# Recognition of a MazG catalytic core by a helical minibinder

The target was the NTP pyrophosphohydrolase MazG putative catalytic core domain-containing protein from Bacillota, or a domain of it: MDNAFKSVVTERQRQDIKWGEQNHRPMEWMGILGEEFGELCQAVNETHFNNGPEERVKGGYANMRAEAVQVAAVAISFIEALDRRYSAGDPDET

The starting binder had 76 residues: MSKNLTPEERKEIAEHVIALAPELRIHEYVIANLKAAVATTENPKHREMFRRMYEKRSRVYKRALKKYERLKAMLQ

A model of the two together, with the target as the first chain:
């Protein structure tokens, strides 16, 4: 019933439909997660500070919420990938 | 060149510069990771995903850097 959890689950499912199972290395996951966090940083800064007319407005509740959902969903994907990588007992991953 | 900023305006611009500095470092870190991902990912669909993220983040970084430099100049 929580809208936040439903939003994150929906986005997590969309990722699987669009990209398939993602088994990236941890450094590559930092790129993916960092990209979404960068979007969130931008949204928060553009909400807090007055932007000039030459700026693309990314601020506001809807944008901050959407980017936070993206960050959470990617973090879940990363956890799942880590579990696959290390729970399989691959000695190369230690 | 001096600019007629009120103390309140000067404070807000300074806070904005302070907030942008770590944002720029995040963009730089992410760009480096995405560039490496494009170079090493074998799955074409995932590689294209990384390439699009890299290009988008590069454009965002360029605009943020330009804004950062402009705001810093206002404080001179």
């Amino acid at each position: 019933m929580d809208n936040a959890f439903k939003s994150v689950v929906t986005e997590r499912q969309r990722q699987d439909i669009k990209w398939g199972e993602q088994n990236h290395r941890p450094m590559e996951w930092m790129g993916i997660l960092g990209e979404e966090f960068g979007e969130l940083c931008q949204a928060v800064n553009e909400t807090h500070f007055n932007n000039g007319p030459e700026e693309r407005v990314k601020g506001g509740y809807a944008n901050m919420r959407a980017e936070a959902v993206q960050v959470a969903a990617v973090a879940i994907s990363f956890i799942e990938a880590l579990d696959r990588r290390y729970s399989a007992g691959d000695p190369d991953e230690t | 060149m001096s600019k007629n900023l009120t103390p309140e305006e000067r404070k807000e611009i300074a806070e904005h510069v302070i907030a942008l500095a770590p944002e720029l470092r995040i963009h730089e870190y992410v760009i480096a990771n995405l560039k490496a991902a494009v170079a090493t990912t074998e799955n074409p669909k995932h590689r294209e995903m990384f390439r699009r993220m890299y290009e988008k983040r590069s454009r965002v970084y360029k605009r943020a850097l330009k804004k950062y430099e402009r705001l810093k100049a206002m404080l001179q």

The site ran along a target helix, from Met27 past Gly34, Phe37 and Gly38 to Phe49, with the acidic Glu35 and Glu39 alongside and a loop bearing His24 and Arg25 at one end. Two binder helices lay against it. All structures and outcomes here were computed rather than measured, and real binding may differ.

Each mutant was made from, and compared with, the incumbent, the best design so far. Below, target residues are labelled as such, and all others belong to the binder.

## The first helix along target Phe49 and Gly38

The swaps E12R and H27Y were together predicted to be advantageous. Glu12 had only grazed target Phe49 and Asn50, whereas Arg12 lay against that phenylalanine and hydrogen-bonded to the backbone of target His48. Tyr27 settled on target Gly38, which histidine had scarcely reached. Glycine leaves a helix backbone exposed, so a larger ring plausibly covered it better. Either swap could have been responsible, and both were carried forward.

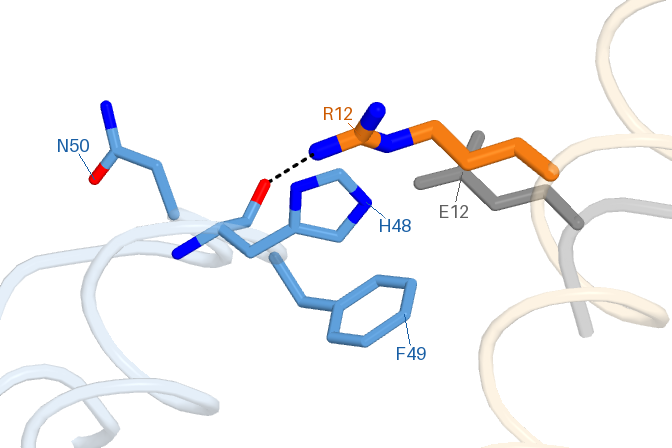
E12R beside target His48, Phe49 and Asn50, with the old side chain gray, the new one orange and target residues blue. Throughout, dashed lines are the polar contacts of just the one model drawn; a bond that most other predictions lack is treated as absent in the text.

A19V with M53H was predicted to be tolerated, leaving the incumbent in place. Valine met target Phe49 as alanine had. His53 kept methionine's contact with target Glu35 but lost target Ile32, a loss perhaps offset by a new hydrogen bond from Arg57 to target Gln42.

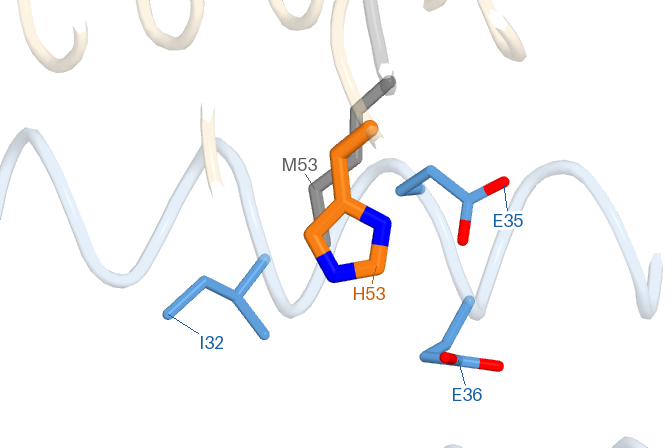
M53H with target Ile32, Glu35 and Glu36.

The mutant carrying H16K and Y27S came out neutral and was not retained. Lysine took over histidine's contact with target Phe49, while serine fell short of target Gly38. The tyrosine ring thus appeared dispensable in this background, where Arg12 gained a hydrogen bond to the backbone of target Phe49.

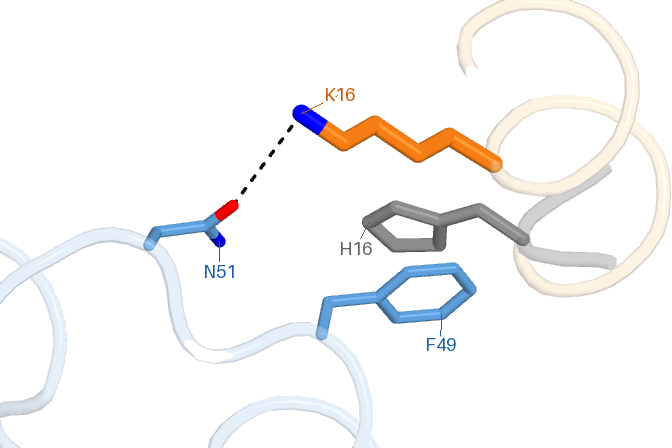
H16K near target Phe49 and Asn51.

Pairing E15D with Y27R was predicted to be tolerated, and the incumbent stood. Asp15 rested more fully on target Phe49. Arg27 still covered target Gly38, and added hydrogen bonds to its backbone and to target Gln42, plus a salt bridge to target Glu39. Contacts lost by His46 and Met49 may have cancelled these gains.

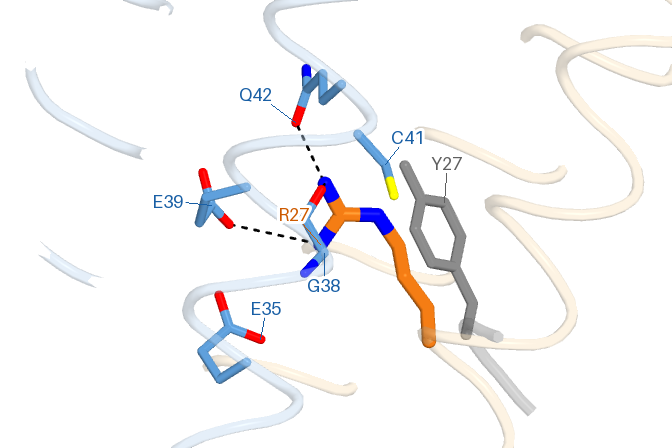
Y27R among target Gly38, Glu39 and Gln42.

## The ends of the interface

T40W and K67Y made no appreciable predicted difference and were set aside. Tryptophan gave up threonine's hydrogen bond to target Arg25 and merely brushed that residue. Tyr67 exchanged a salt bridge to target Glu55 for contact with target Gly52 and Pro53. Neither polar link seemed essential here.

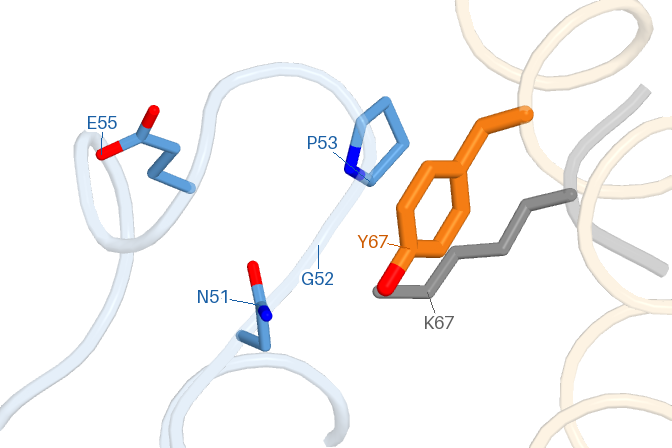
K67Y beside target Gly52, Pro53 and Glu55.

For K45V with H46S, the prediction was tolerance without gain, so neither was kept. The shorter side chains withdrew from target Trp19 and largely from target His24, respectively. This edge of the interface probably contributed little.

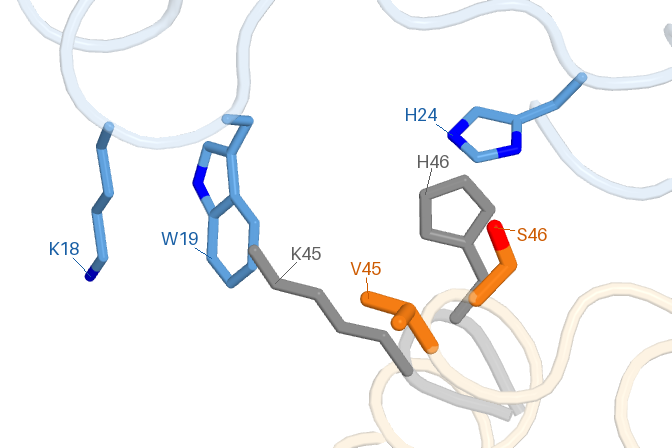
K45V and H46S with target Lys18, Trp19 and His24.

## The surface around target Met30, Gly34 and Phe37

I26V combined with V30T was predicted to be advantageous, and this mutant became the incumbent. Val26 preserved isoleucine's contact with target Phe37. Thr30 sat on target Gly34 and Glu35 as valine had, but also hydrogen-bonded to the glycine's backbone, and Asn33 came to rest on target Met30. Threonine offers a hydroxyl within a valine-like shape, which should suit exposed backbone, although its effect was not separated from the trimming at position 26.

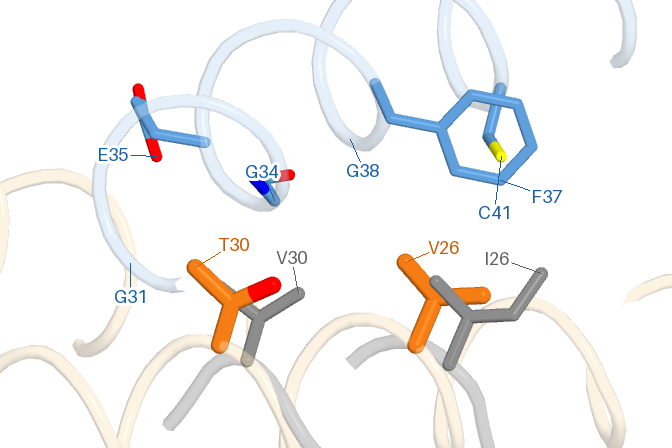
I26V and V30T facing target Gly34, Glu35, Phe37 and Cys41.

The swaps K3E and Y29F were computed to be advantageous, and both were adopted. Position 3, in a loop, had no lasting target contact before or after. Phe29 lay on target Met30 as tyrosine had, and a ring without a hydroxyl may have better suited that nonpolar partner. Elsewhere, the backbone of Ala19 gained a hydrogen bond to target Asn45 and Glu23 reached target Gln42, while Lys56 lost its salt bridge to target Glu39 and Arg57 shed some contacts. The pattern suggested a small shift in how the binder sat.

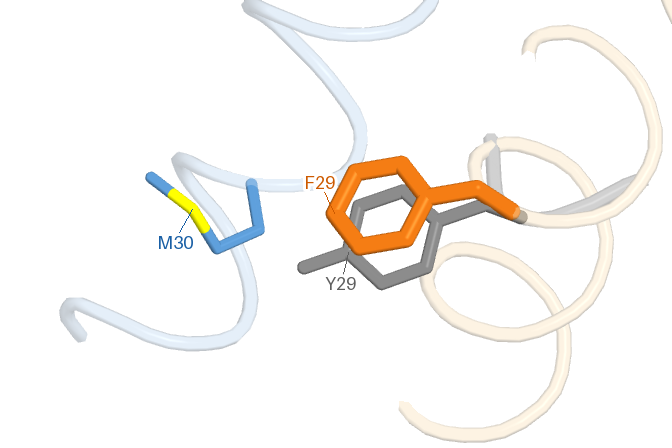
Y29F against target Met30.

V26I with F29H was predicted to be damaging and was dropped. In the incumbent, Val26 touched both target Phe37 and Cys41, but isoleucine retained only the former. The more polar His29 let go of target Met30, and the hydrogen bonds from Ala19 and Thr30 disappeared. Either swap might have unsettled the first helix.

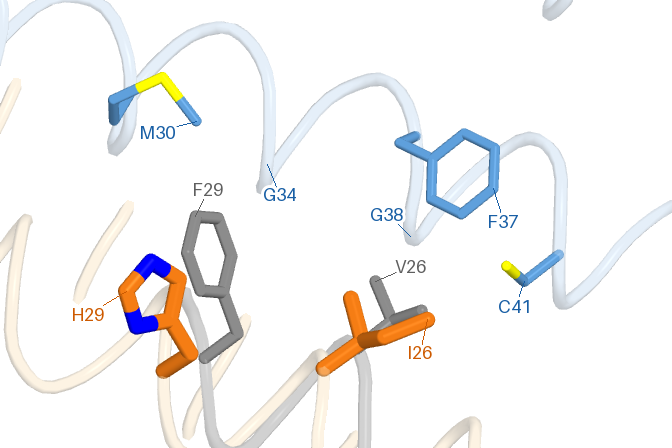
V26I and F29H with target Met30, Phe37 and Cys41.

## The stretch from target Gly38 to Phe49

H16K and Y27S, now applied to the newer incumbent, were predicted to be severely damaging and were rejected. As before, lysine stayed on target Phe49 and serine lost target Gly38. These local contacts did not explain why a once neutral pair had become costly. Its effect evidently depended on the swaps adopted in between.

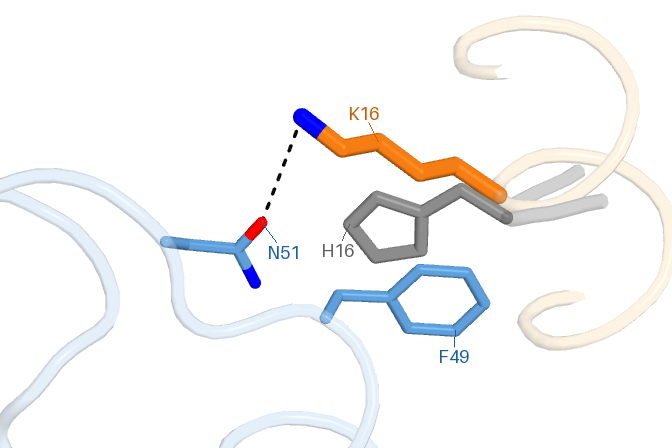
H16K alongside target Phe49 and Asn51.

Combining R12A with E23L was also strongly damaging in the prediction, and the incumbent remained. Ala12 gave up what was by then only a glancing contact with target Phe49. Glu23 had lain on target Cys41 and Gln42 and hydrogen-bonded to target Asn45. Leucine touched the cysteine and asparagine but could not make that bond, and Ala19 lost its own bond to the same asparagine. Leaving this amide without those partners was a plausible cause.

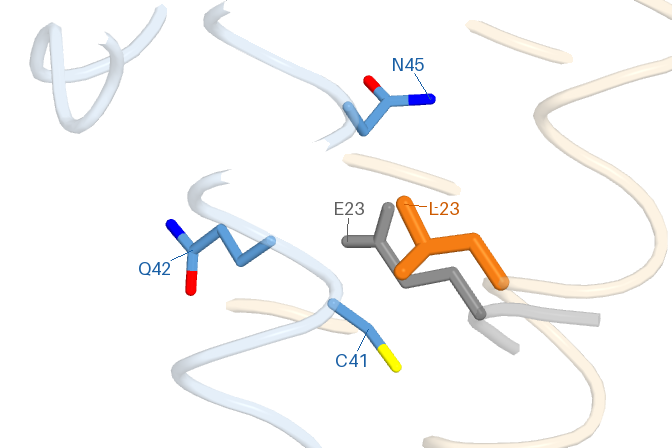
E23L among target Cys41, Gln42 and Asn45.

## From target His24 to the helix glycines

T41V with H46D was predicted to be tolerated but was not carried forward. In the binder's loop, valine replaced a hydrogen bond to target Glu28 with simple packing. Asp46 hardly reached target His24, echoing the earlier serine and again suggesting that histidine was not needed there.

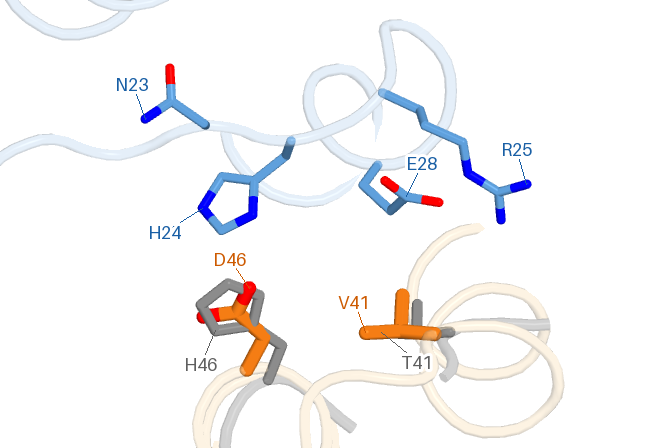
T41V and H46D near target His24, Arg25 and Glu28.

The Y27S and T30D mutant was predicted to be badly damaging and was discarded. Serine again left target Gly38 uncovered. Asp30 remained on target Gly34 but lost threonine's hydrogen bond and its contact with target Glu35. A carboxylate cannot stand in for a hydroxyl donor and may have been repelled by that glutamate, though Y27S could also have accounted for the damage.

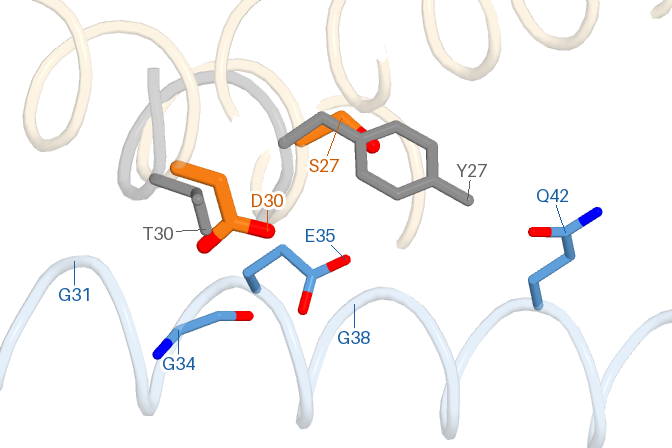
Y27S and T30D opposite target Gly34, Glu35 and Gly38.

A37D together with T40W was computed to be damaging, so neither was retained. Ala37 had skimmed target Met27 and Glu28, whereas aspartate pressed on the glutamate. Trp40 again forfeited the hydrogen bond to target Arg25. Because T40W had been tolerated earlier, the meeting of like charges was the likelier cause, although the backgrounds differed.

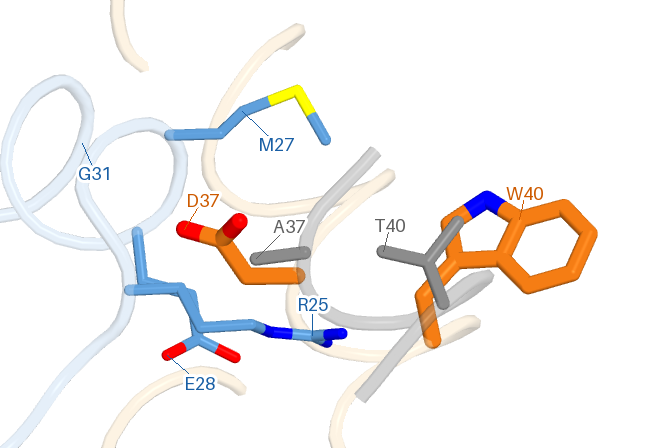
A37D and T40W with target Arg25, Met27 and Glu28.

## The central face and its acidic neighbours

H16Q with R57A was predicted to be highly damaging and was not kept. Gln16 maintained contact with target Phe49 and added a hydrogen bond to target Asn51. Ala57 lost both arginine's packing against target Glu35 and its salt bridge to target Glu39. Removing a positive charge from this acidic patch seemed the more probable explanation, even though Lys56 picked up a salt bridge to target Glu35.

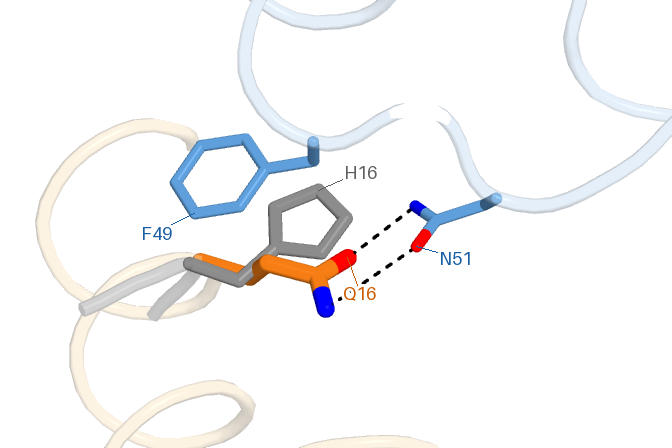
H16Q beside target Phe49 and Asn51.

V26I and T30V, which restored the starting residues, were predicted to be severely damaging, and the incumbent held. Ile26 lost target Cys41, while Val30 kept threonine's packing but not its bond to the backbone of target Gly34. Ala19 also parted from target Asn45. The reversal supported Val26 and Thr30 as a pair without showing which mattered more.

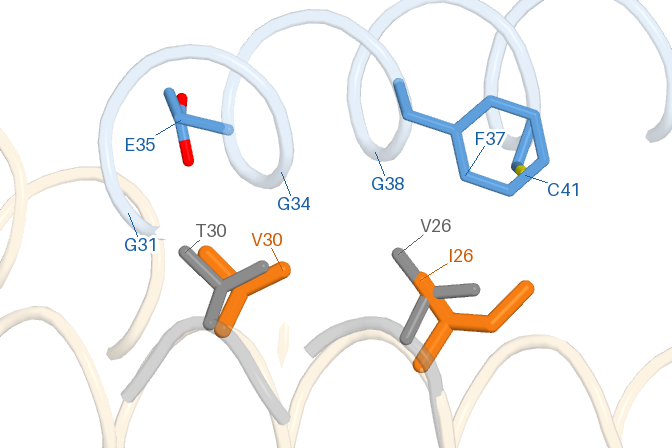
V26I and T30V facing target Gly34, Glu35, Phe37 and Cys41.

For V26M with K67N, the predicted damage was large, and both were dropped. Methionine still reached target Phe37 and Cys41, yet Glu15, Ala19 and Glu23 each lost a contact, as though its extra length had displaced the helix. Asn67 surrendered the salt bridge to target Glu55, a loss that had been tolerated with tyrosine in an earlier background.

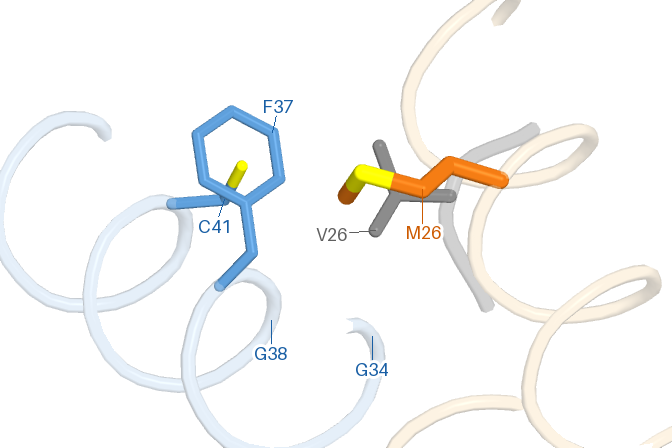
V26M against target Phe37 and Cys41.

F29Y paired with K67R was predicted to be damaging and was set aside. Tyr29 stayed on target Met30, but Ala19 lost target Asn45 and Glu23 lost target Gln42, the very contacts that had arrived with Phe29. Arg67 conserved the positive charge yet failed to hold target Glu55. Either change could have contributed.

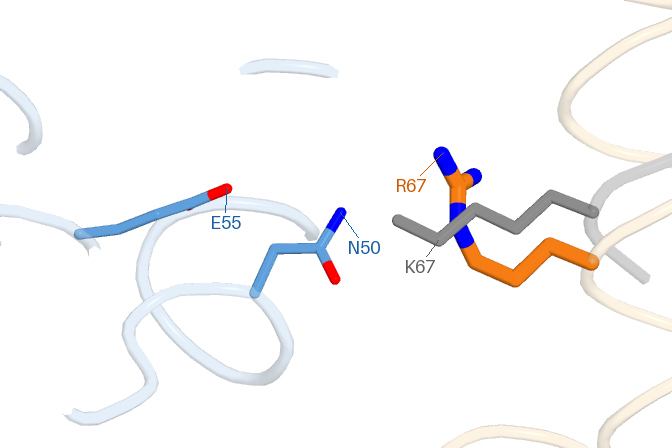
K67R near target Asn50 and Glu55.

The swaps H16W and V26Y were computed to be strongly damaging and were not adopted. Tryptophan lay on target Phe49 as histidine had. Tyr26 kept target Phe37 but touched target Gly34 in place of target Cys41. Glu15, Ala19 and Glu23 lost the same contacts as in the methionine mutant, consistent with limited room at position 26.

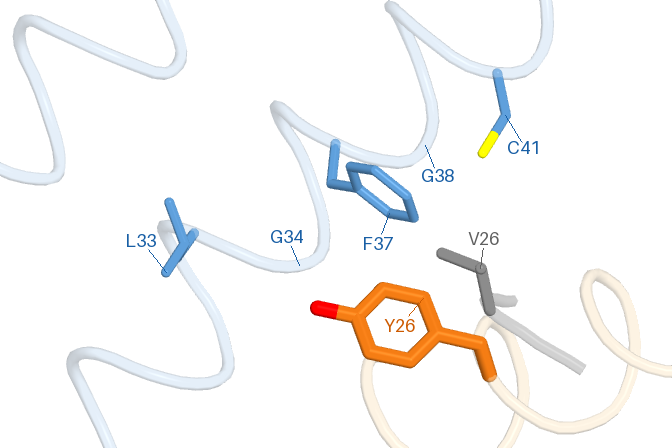
V26Y among target Gly34, Phe37 and Cys41.

## The interface as a whole

The best design carried E12R, H27Y, I26V, V30T, K3E and Y29F. It was predicted to be far better than the start, with a confidently modelled interface.

Its sequence was: MSENLTPEERKRIAEHVIALAPELRVYEFTIANLKAAVATTENPKHREMFRRMYEKRSRVYKRALKKYERLKAMLQ

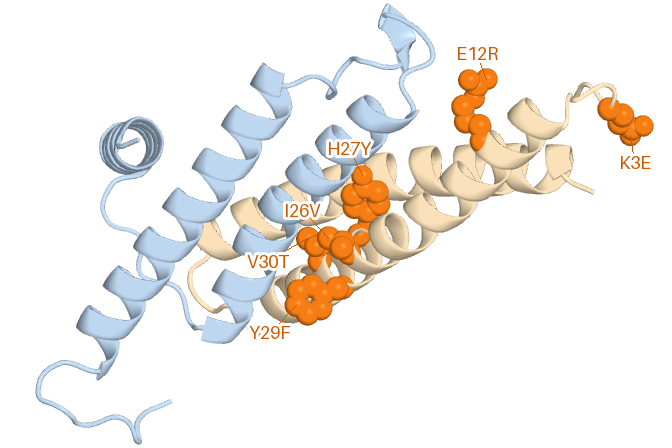
The final complex, with the target pale blue, the binder pale orange and side chains that differ from the start as orange spheres.

The predictions favored a first helix fitted closely to the target's glycine-rich face, although paired swaps made each assignment an inference. That meant a compact valine at 26 against target Phe37 and Cys41, a threonine at 30 bonding to the backbone of target Gly34, a nonpolar ring at 29 on target Met30, and a side chain at 27 large enough to cover target Gly38. Glu23 and the Ala19 backbone supplied hydrogen bonds to target Asn45, while positions 15, 16 and 19 gathered around target Phe49. On the second helix, Phe50 and Met53 covered target Ile32, Arg57 offered a long cationic side chain to target Glu35 and Glu39, and Lys67 paired with target Glu55.

Positions 41, 45 and 46 appeared permissive. In the final background, the predictions disfavored mutants with more bulk at 26, histidine or tyrosine at 29, serine at 27, leucine at 23, valine at 30, alanine at 57, or an aspartate at 30 or 37 beside the target's glutamates.